Engineer: Which surface of the bacterial thiosulfate sulfurtransferase GlpE does this 92-residue minibinder cover?

The target is: MEDSMQAAYAGDRSVTEVFESLKADSSATLVDVRTNAEWTFVGIPDLSMIGKEVVLAEWQGFPSNGPHEGFANQLSDALMQKGLDQNAAIFFLCRSGVRSKAAAIAMTALGYKKCYNIANGFEGGHDAEGHRGSVSGWKAQGLPWSQG

The starting binder is: QTPEEIADYAIKKYEENVEKKVKKEKDEKEIQKEKDKLENLKRVYKKIVKIFKGKKDFELLKLFMQYVFVLIRDGEKIDEEKLLEIARKLLQ

Computed backbone of the complex, before any changes:
């Protein structure tokens, strides 16, 4: 019996479920763990209509391309500065769900209890012709986003 | 520090990652894919560096290099001419 064993993170949620949770729960927070280049050239979710800001925290550095050594502690500090504790629901977003799952696991290991991975991420998977953004994910579902 | 030195360092870091992947991989086709990505990265980085030559806009340079890295790593197509035009306009 595994009464003390916890899942590595709280699980996956669809982009639609995530948006509804962000609307309904004042402490629910979206963390985008993509690169600055992706925020710049692809776009960022726009939560302004529900009175929220996306928290931006790169999972990978450049040019090392490995996880930032201080990712979890730096994100925890940023969340605390926003008045959020470790019971807040945190939804992690990347391009297609891989980096954000790793980020959810890292923050769960730090003591956060409600870390979710956003299935299919911002751009989702490829269509039959090898293009992203039209099959699944934040953009494909028509959720609000902006580009600078 | 120069745009060439910044690109050389980033290429070195990518080469190290490719070497680690190739050591663990037995499939000759997968090994060639990783080597092709490296050569493609070097080729595109050379074009970017040429636009930034003599300029001190290093954070902008790294932003473009990071985007190219993401696209190549993930096997995405790169519209190189559009990307370079954006860089030229931002440097004006």

Analyst: It covers a target helix from Asn36 to Val42, a loop around Phe62 and Pro63, and a basic patch containing Arg95, His126 and Arg132. Structures and outcomes alike are computed rather than measured, with every effect resting on a model's assessment of the interface.

Engineer: Would Q66R help or hurt the interaction?

Analyst: It is predicted to hurt. In binder helix 3, Gln66 lies against target Thr35, Ala37 and Phe62 and hydrogen bonds to Glu58 and the Ala37 backbone. With arginine, the binder cannot be placed reliably, perhaps because the longer side chain does not fit.

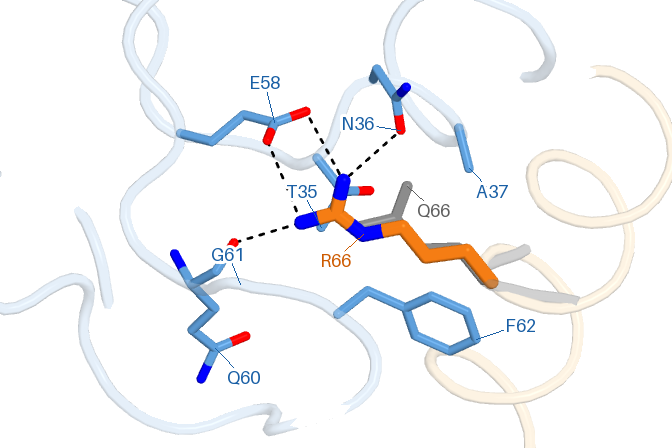
Q66R near target Ala37, Glu58 and Phe62, with the old side chain gray, the new one orange and target residues blue. Only one of the repeated predictions is pictured each time, with dashes for its possible hydrogen bonds; the text counts only contacts that most of the models share.

Engineer: Suppose Y9F were present. Would the binder be poorer?

Analyst: No, it is modelled as about equally good. Either ring in helix 1 rests on target Pro63, so the hydroxyl seems dispensable. The starting sequence remains the working design.

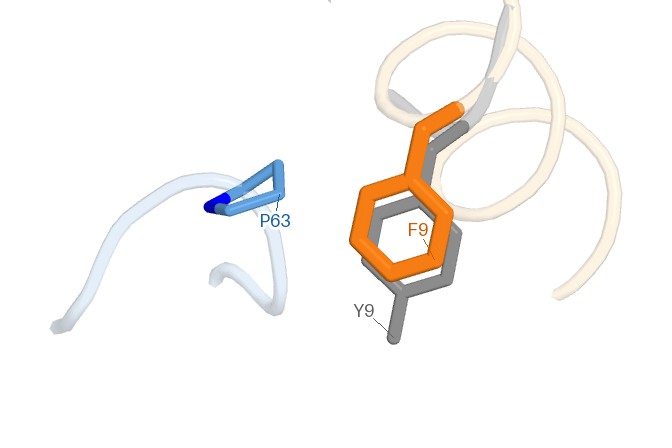
Y9F beside target Pro63.

Engineer: How does Y67R affect the thermodynamic favourability of binding?

Analyst: Predicted favourability falls sharply. Tyr67 in helix 3 covers target Ala37, Phe41 and Val42. The arginine design has no dependable pose, and a charge probably suits that nonpolar patch poorly.

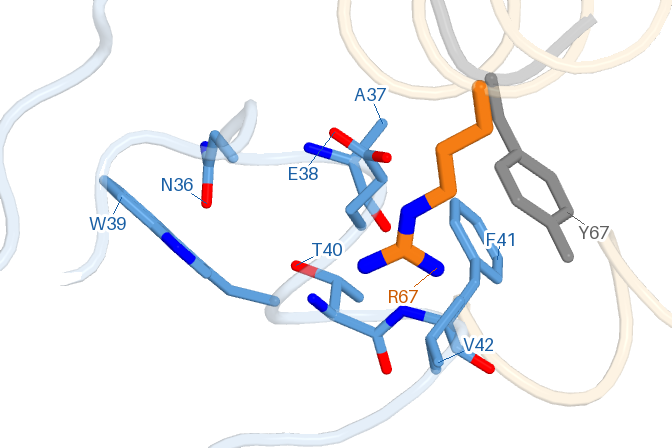
Y67R laid onto the earlier design's pose, near target Ala37, Phe41 and Val42.

Engineer: Does F69N retain less affinity than the working design?

Analyst: No, it is predicted to hold far more, and becomes the working design. Phe69 in helix 3 touches target Phe62 and Asn65. Asparagine keeps the Phe62 contact and hydrogen bonds to Asn65, suggesting that this loop residue prefers a polar partner.

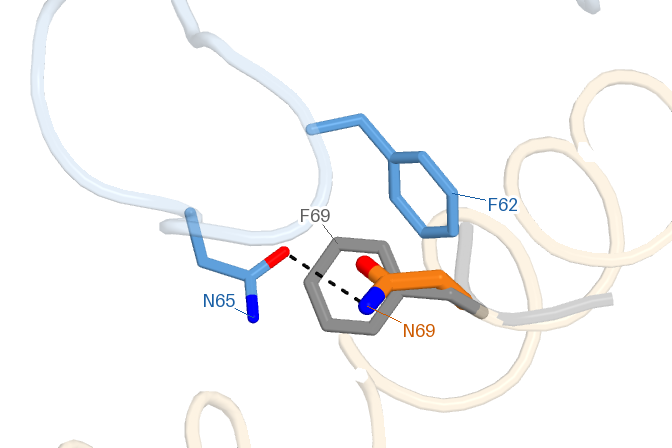
F69N with target Phe62 and Asn65.

Engineer: Is E76H likely to strengthen binding?

Analyst: No, much weaker binding is expected. Glu76, in a binder loop, forms a salt bridge with target Arg132 and a hydrogen bond with His126. Histidine trades both for a hydrogen bond to Arg95. Binder Asp74 picks up Arg132, but that apparently cannot make up for the missing negative charge.

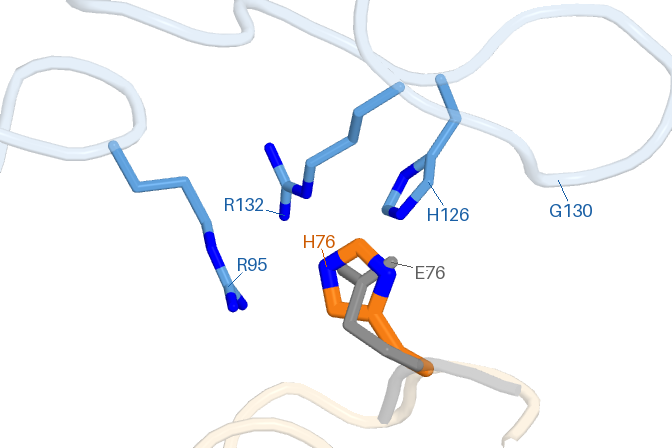
E76H among target Arg95, His126 and Arg132.

Engineer: Sort M65R into stronger binder, weaker binder or no change.

Analyst: A far weaker binder, by prediction. Met65 in helix 3 leans on target Phe62, whereas arginine finds no lasting partner. The binder shifts, gaining some contacts but losing helix 1's hold on target Pro63 and Ser64, and its Asp74 approaches the like-charged target Glu38.

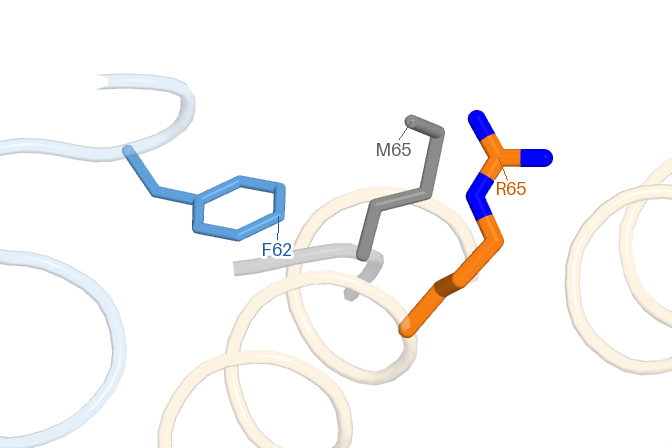
M65R beside target Phe62.

Engineer: Would K62R/Q66D help or hurt?

Analyst: The pair is predicted to hurt. Binder position 62 in helix 3 only grazes target Phe62 with either side chain. Asp66 loses glutamine's hydrogen bonds and puts a negative charge near target Glu58, while binder Arg73 loses its bond to Gln60. Aspartate seems the likelier cause, though neither substitution is isolated.

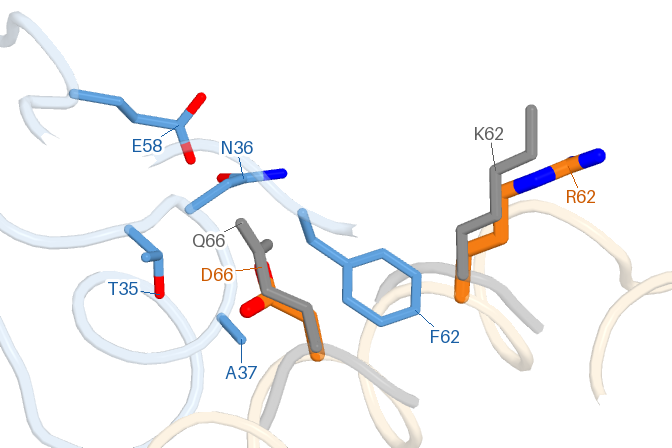
K62R/Q66D with target Ala37, Glu58 and Phe62.

Engineer: Suppose the design carried Q66S/D74W. Would it bind more poorly?

Analyst: Yes, far more poorly in the model. Of glutamine's contacts, the short Ser66 keeps only target Phe62. Further along helix 3, tryptophan replaces Asp74's salt bridge to target Arg95 with a glancing touch. Both losses may contribute.

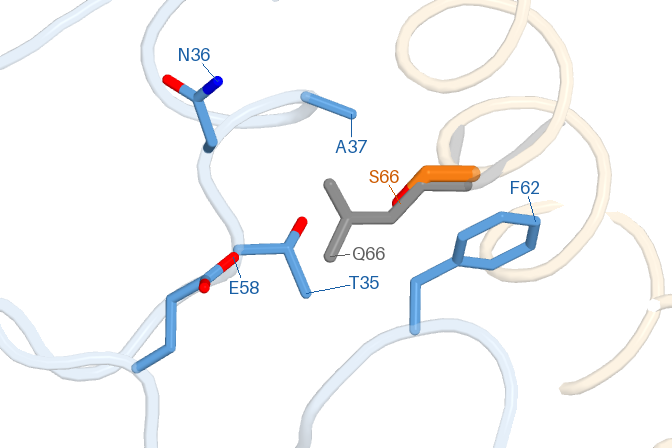
Q66S near target Ala37, Glu58 and Phe62.

Engineer: What does Y9K do to the favourability of binding?

Analyst: Computed favourability drops steeply. Lysine makes no stable contact where Tyr9 meets target Pro63. Aromatic faces stack well on proline, which a flexible, charged chain probably cannot imitate.

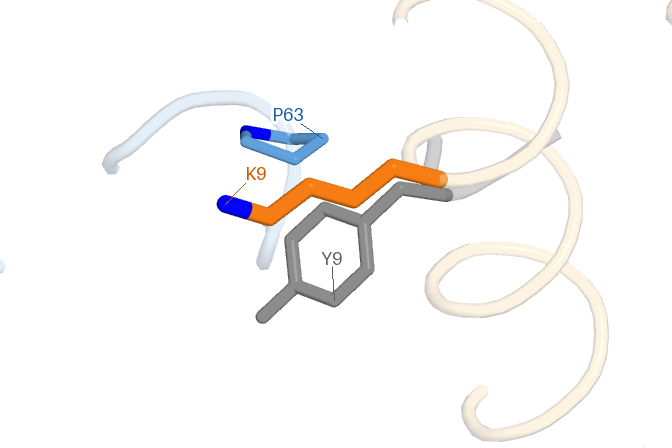
Y9K beside target Pro63.

Engineer: Does Y9M retain less affinity than the working design?

Analyst: Yes, its predicted affinity is lower. Methionine also lets go of target Pro63, though at less cost than lysine. Since phenylalanine preserves that contact, the ring seems to matter beyond simply being nonpolar.

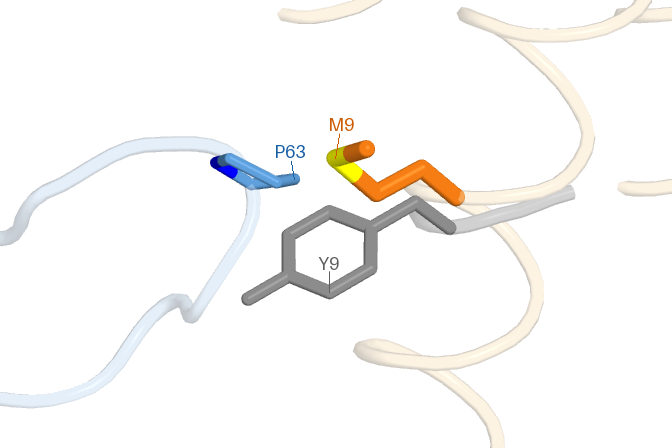
Y9M beside target Pro63.

Engineer: Is L63H likely to strengthen binding?

Analyst: No, it is expected to weaken it greatly. Leu63 in helix 3 nestles among target Asn36, Ala37, Thr40 and Phe41. Histidine leaves the binder's placement uncertain, possibly because a flat, polar ring fits badly there.

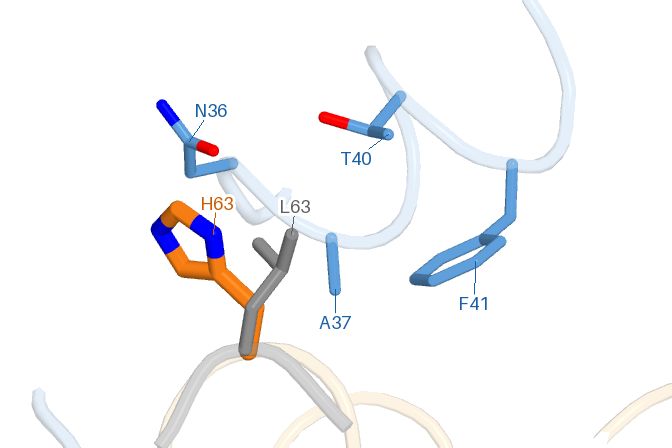
L63H with target Asn36, Ala37, Thr40 and Phe41.

Engineer: Where does Q66I belong: stronger, weaker or unchanged?

Analyst: Much weaker, as modelled, with no trustworthy pose. Isoleucine's side chain cannot make Gln66's hydrogen bonds to target Ala37 and Glu58. Taken together, the substitutions here suggest that both glutamine's reach and its amide matter.

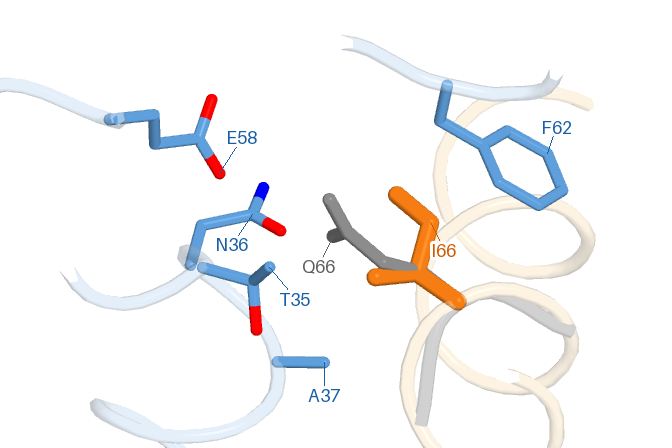
Q66I near target Ala37, Glu58 and Phe62.

Engineer: Would L63N/V70R help or hurt?

Analyst: It is predicted to hurt badly. Helix 3 gives up Leu63, which sits against the target helix, and Val70, which touches target Thr35 and Glu38. Lost nonpolar packing is plausible, but no reliable pose emerges, and the two effects cannot be separated.

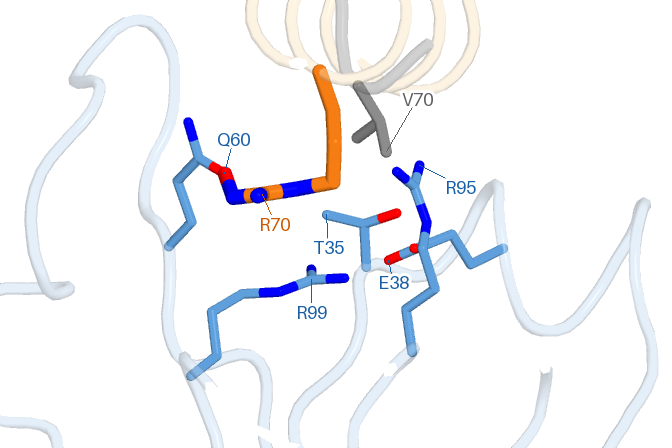
V70R near target Thr35, Glu38 and Arg95.

Engineer: Suppose F64V/L90A were present. Would the binder be poorer?

Analyst: No, it is predicted to be better, and both substitutions join F69N in the working design. Val64 in helix 3 still touches target Phe41, while position 90 in helix 4 has no persistent target contact before or after. Binder Ile86 now reaches Phe41, although Asn17 loses its hydrogen bond to target Ser64 and Leu63 leaves target Thr40. The smaller residues may let helix 4 settle closer, but neither can be credited alone.

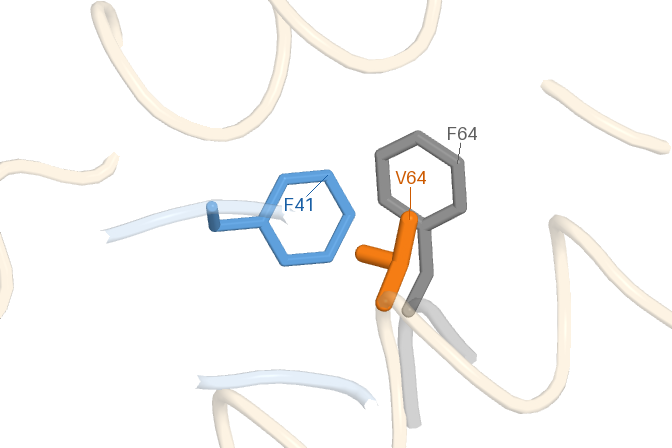
F64V beside target Phe41.

Engineer: How is the favourability of binding affected by D74W alone?

Analyst: It goes far down in the prediction. Asp74's salt bridge to target Arg95 disappears, and tryptophan merely brushes Arg95, Val98 and Arg99. Other contacts rearrange too, but bulk appears to be no replacement for the charge pair.

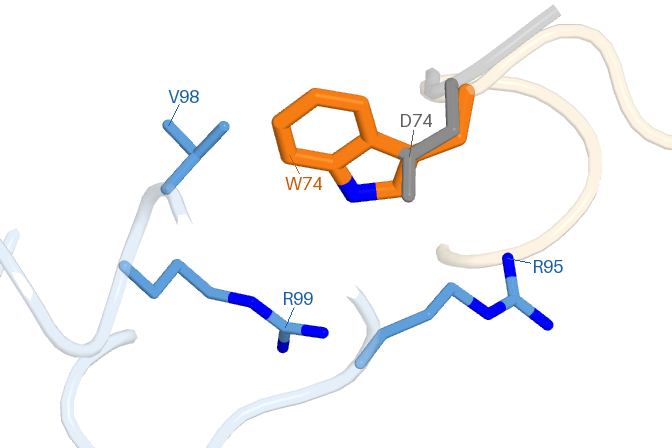
D74W with target Arg95, Val98 and Arg99.

Engineer: Does L63I retain less affinity than the working design?

Analyst: Yes, far less is predicted. Isoleucine keeps target Ala37 and Phe41 but exchanges Asn36 for Thr40. Binder Leu83 gains Phe41 as Val64 loses it, and Tyr67 parts from target Glu38. Branching nearer the backbone may disturb the fit, though these contacts hardly explain so large a drop.

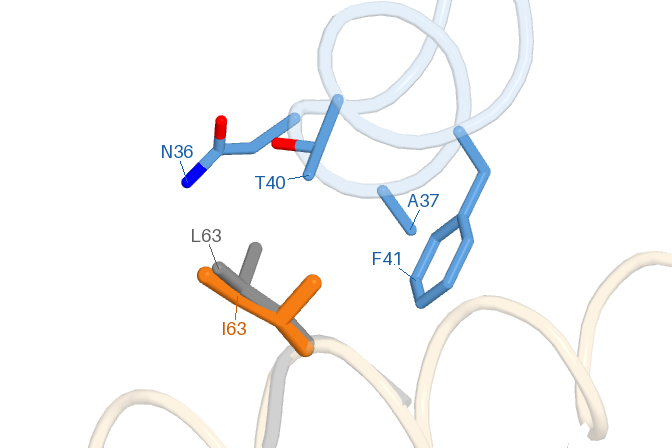
L63I with target Asn36, Ala37, Thr40 and Phe41.

Engineer: Is E76D likely to strengthen binding?

Analyst: Yes, stronger binding is expected, and it enters the working design. Like glutamate in this design, aspartate bridges target Arg95 and Arg132 and hydrogen bonds to His126. Binder Ala10 and Lys62 now meet target Phe62, and Asn17 regains the Ser64 backbone. The shorter acid may seat the binder more snugly.

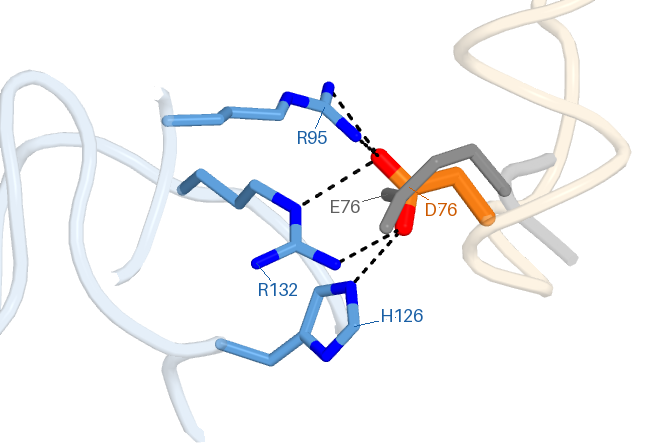
E76D among target Arg95, His126 and Arg132.

Engineer: Sort D76H into stronger, weaker or no change.

Analyst: Far weaker, by prediction, so Asp76 stays. Histidine loses both salt bridges and the bond to target His126, managing just a hydrogen bond to Arg95. As with E76H, this points to a need for negative charge.

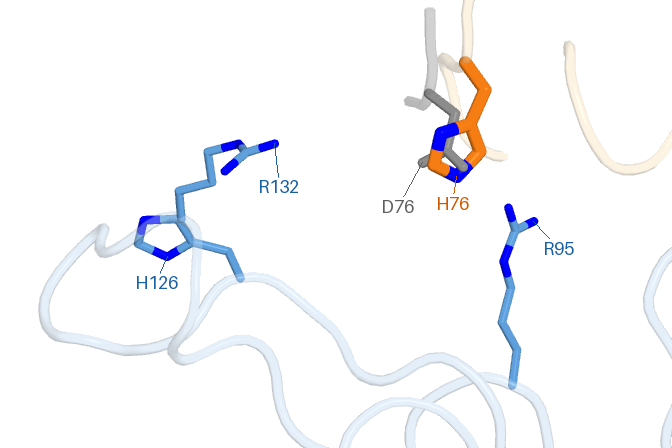
D76H among target Arg95, His126 and Arg132.

Engineer: Which design ranks best overall?

Analyst: The one carrying F64V/F69N/E76D/L90A. It ranks far above the start, and its interface is predicted with confidence.

Its sequence is: QTPEEIADYAIKKYEENVEKKVKKEKDEKEIQKEKDKLENLKRVYKKIVKIFKGKKDFELLKLVMQYVNVLIRDGDKIDEEKLLEIARKALQ

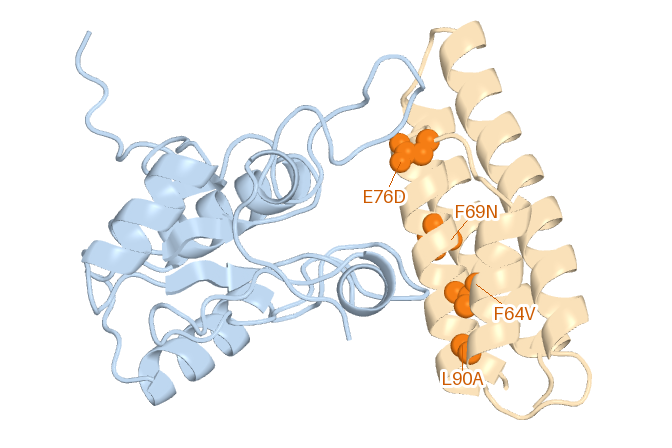
The whole final complex, with the target pale blue, the binder pale orange and the side chains of F64V/F69N/E76D/L90A as orange spheres.

Engineer: What does this target want from a binder?

Analyst: The predictions favour a closely fitted helix 3. Binder Leu63 and Tyr67 cover the target helix around Phe41, Met65 supplies a nonpolar partner for target Phe62, and Gln66 hydrogen bonds to target Ala37 and Glu58. Along the target loop, they favour a small amide at binder position 69 facing Asn65, and an aromatic ring at position 9 over Pro63.

Against the target's basic patch, they favour acids at binder positions 74 and 76, with aspartate ahead of glutamate at 76. The smaller Val64 and Ala90 are supported only as a pair. The predictions argue against removing those acids, putting positive charges at binder positions 9, 65 or 67, replacing Gln66, or exchanging Leu63 even for its isomer isoleucine.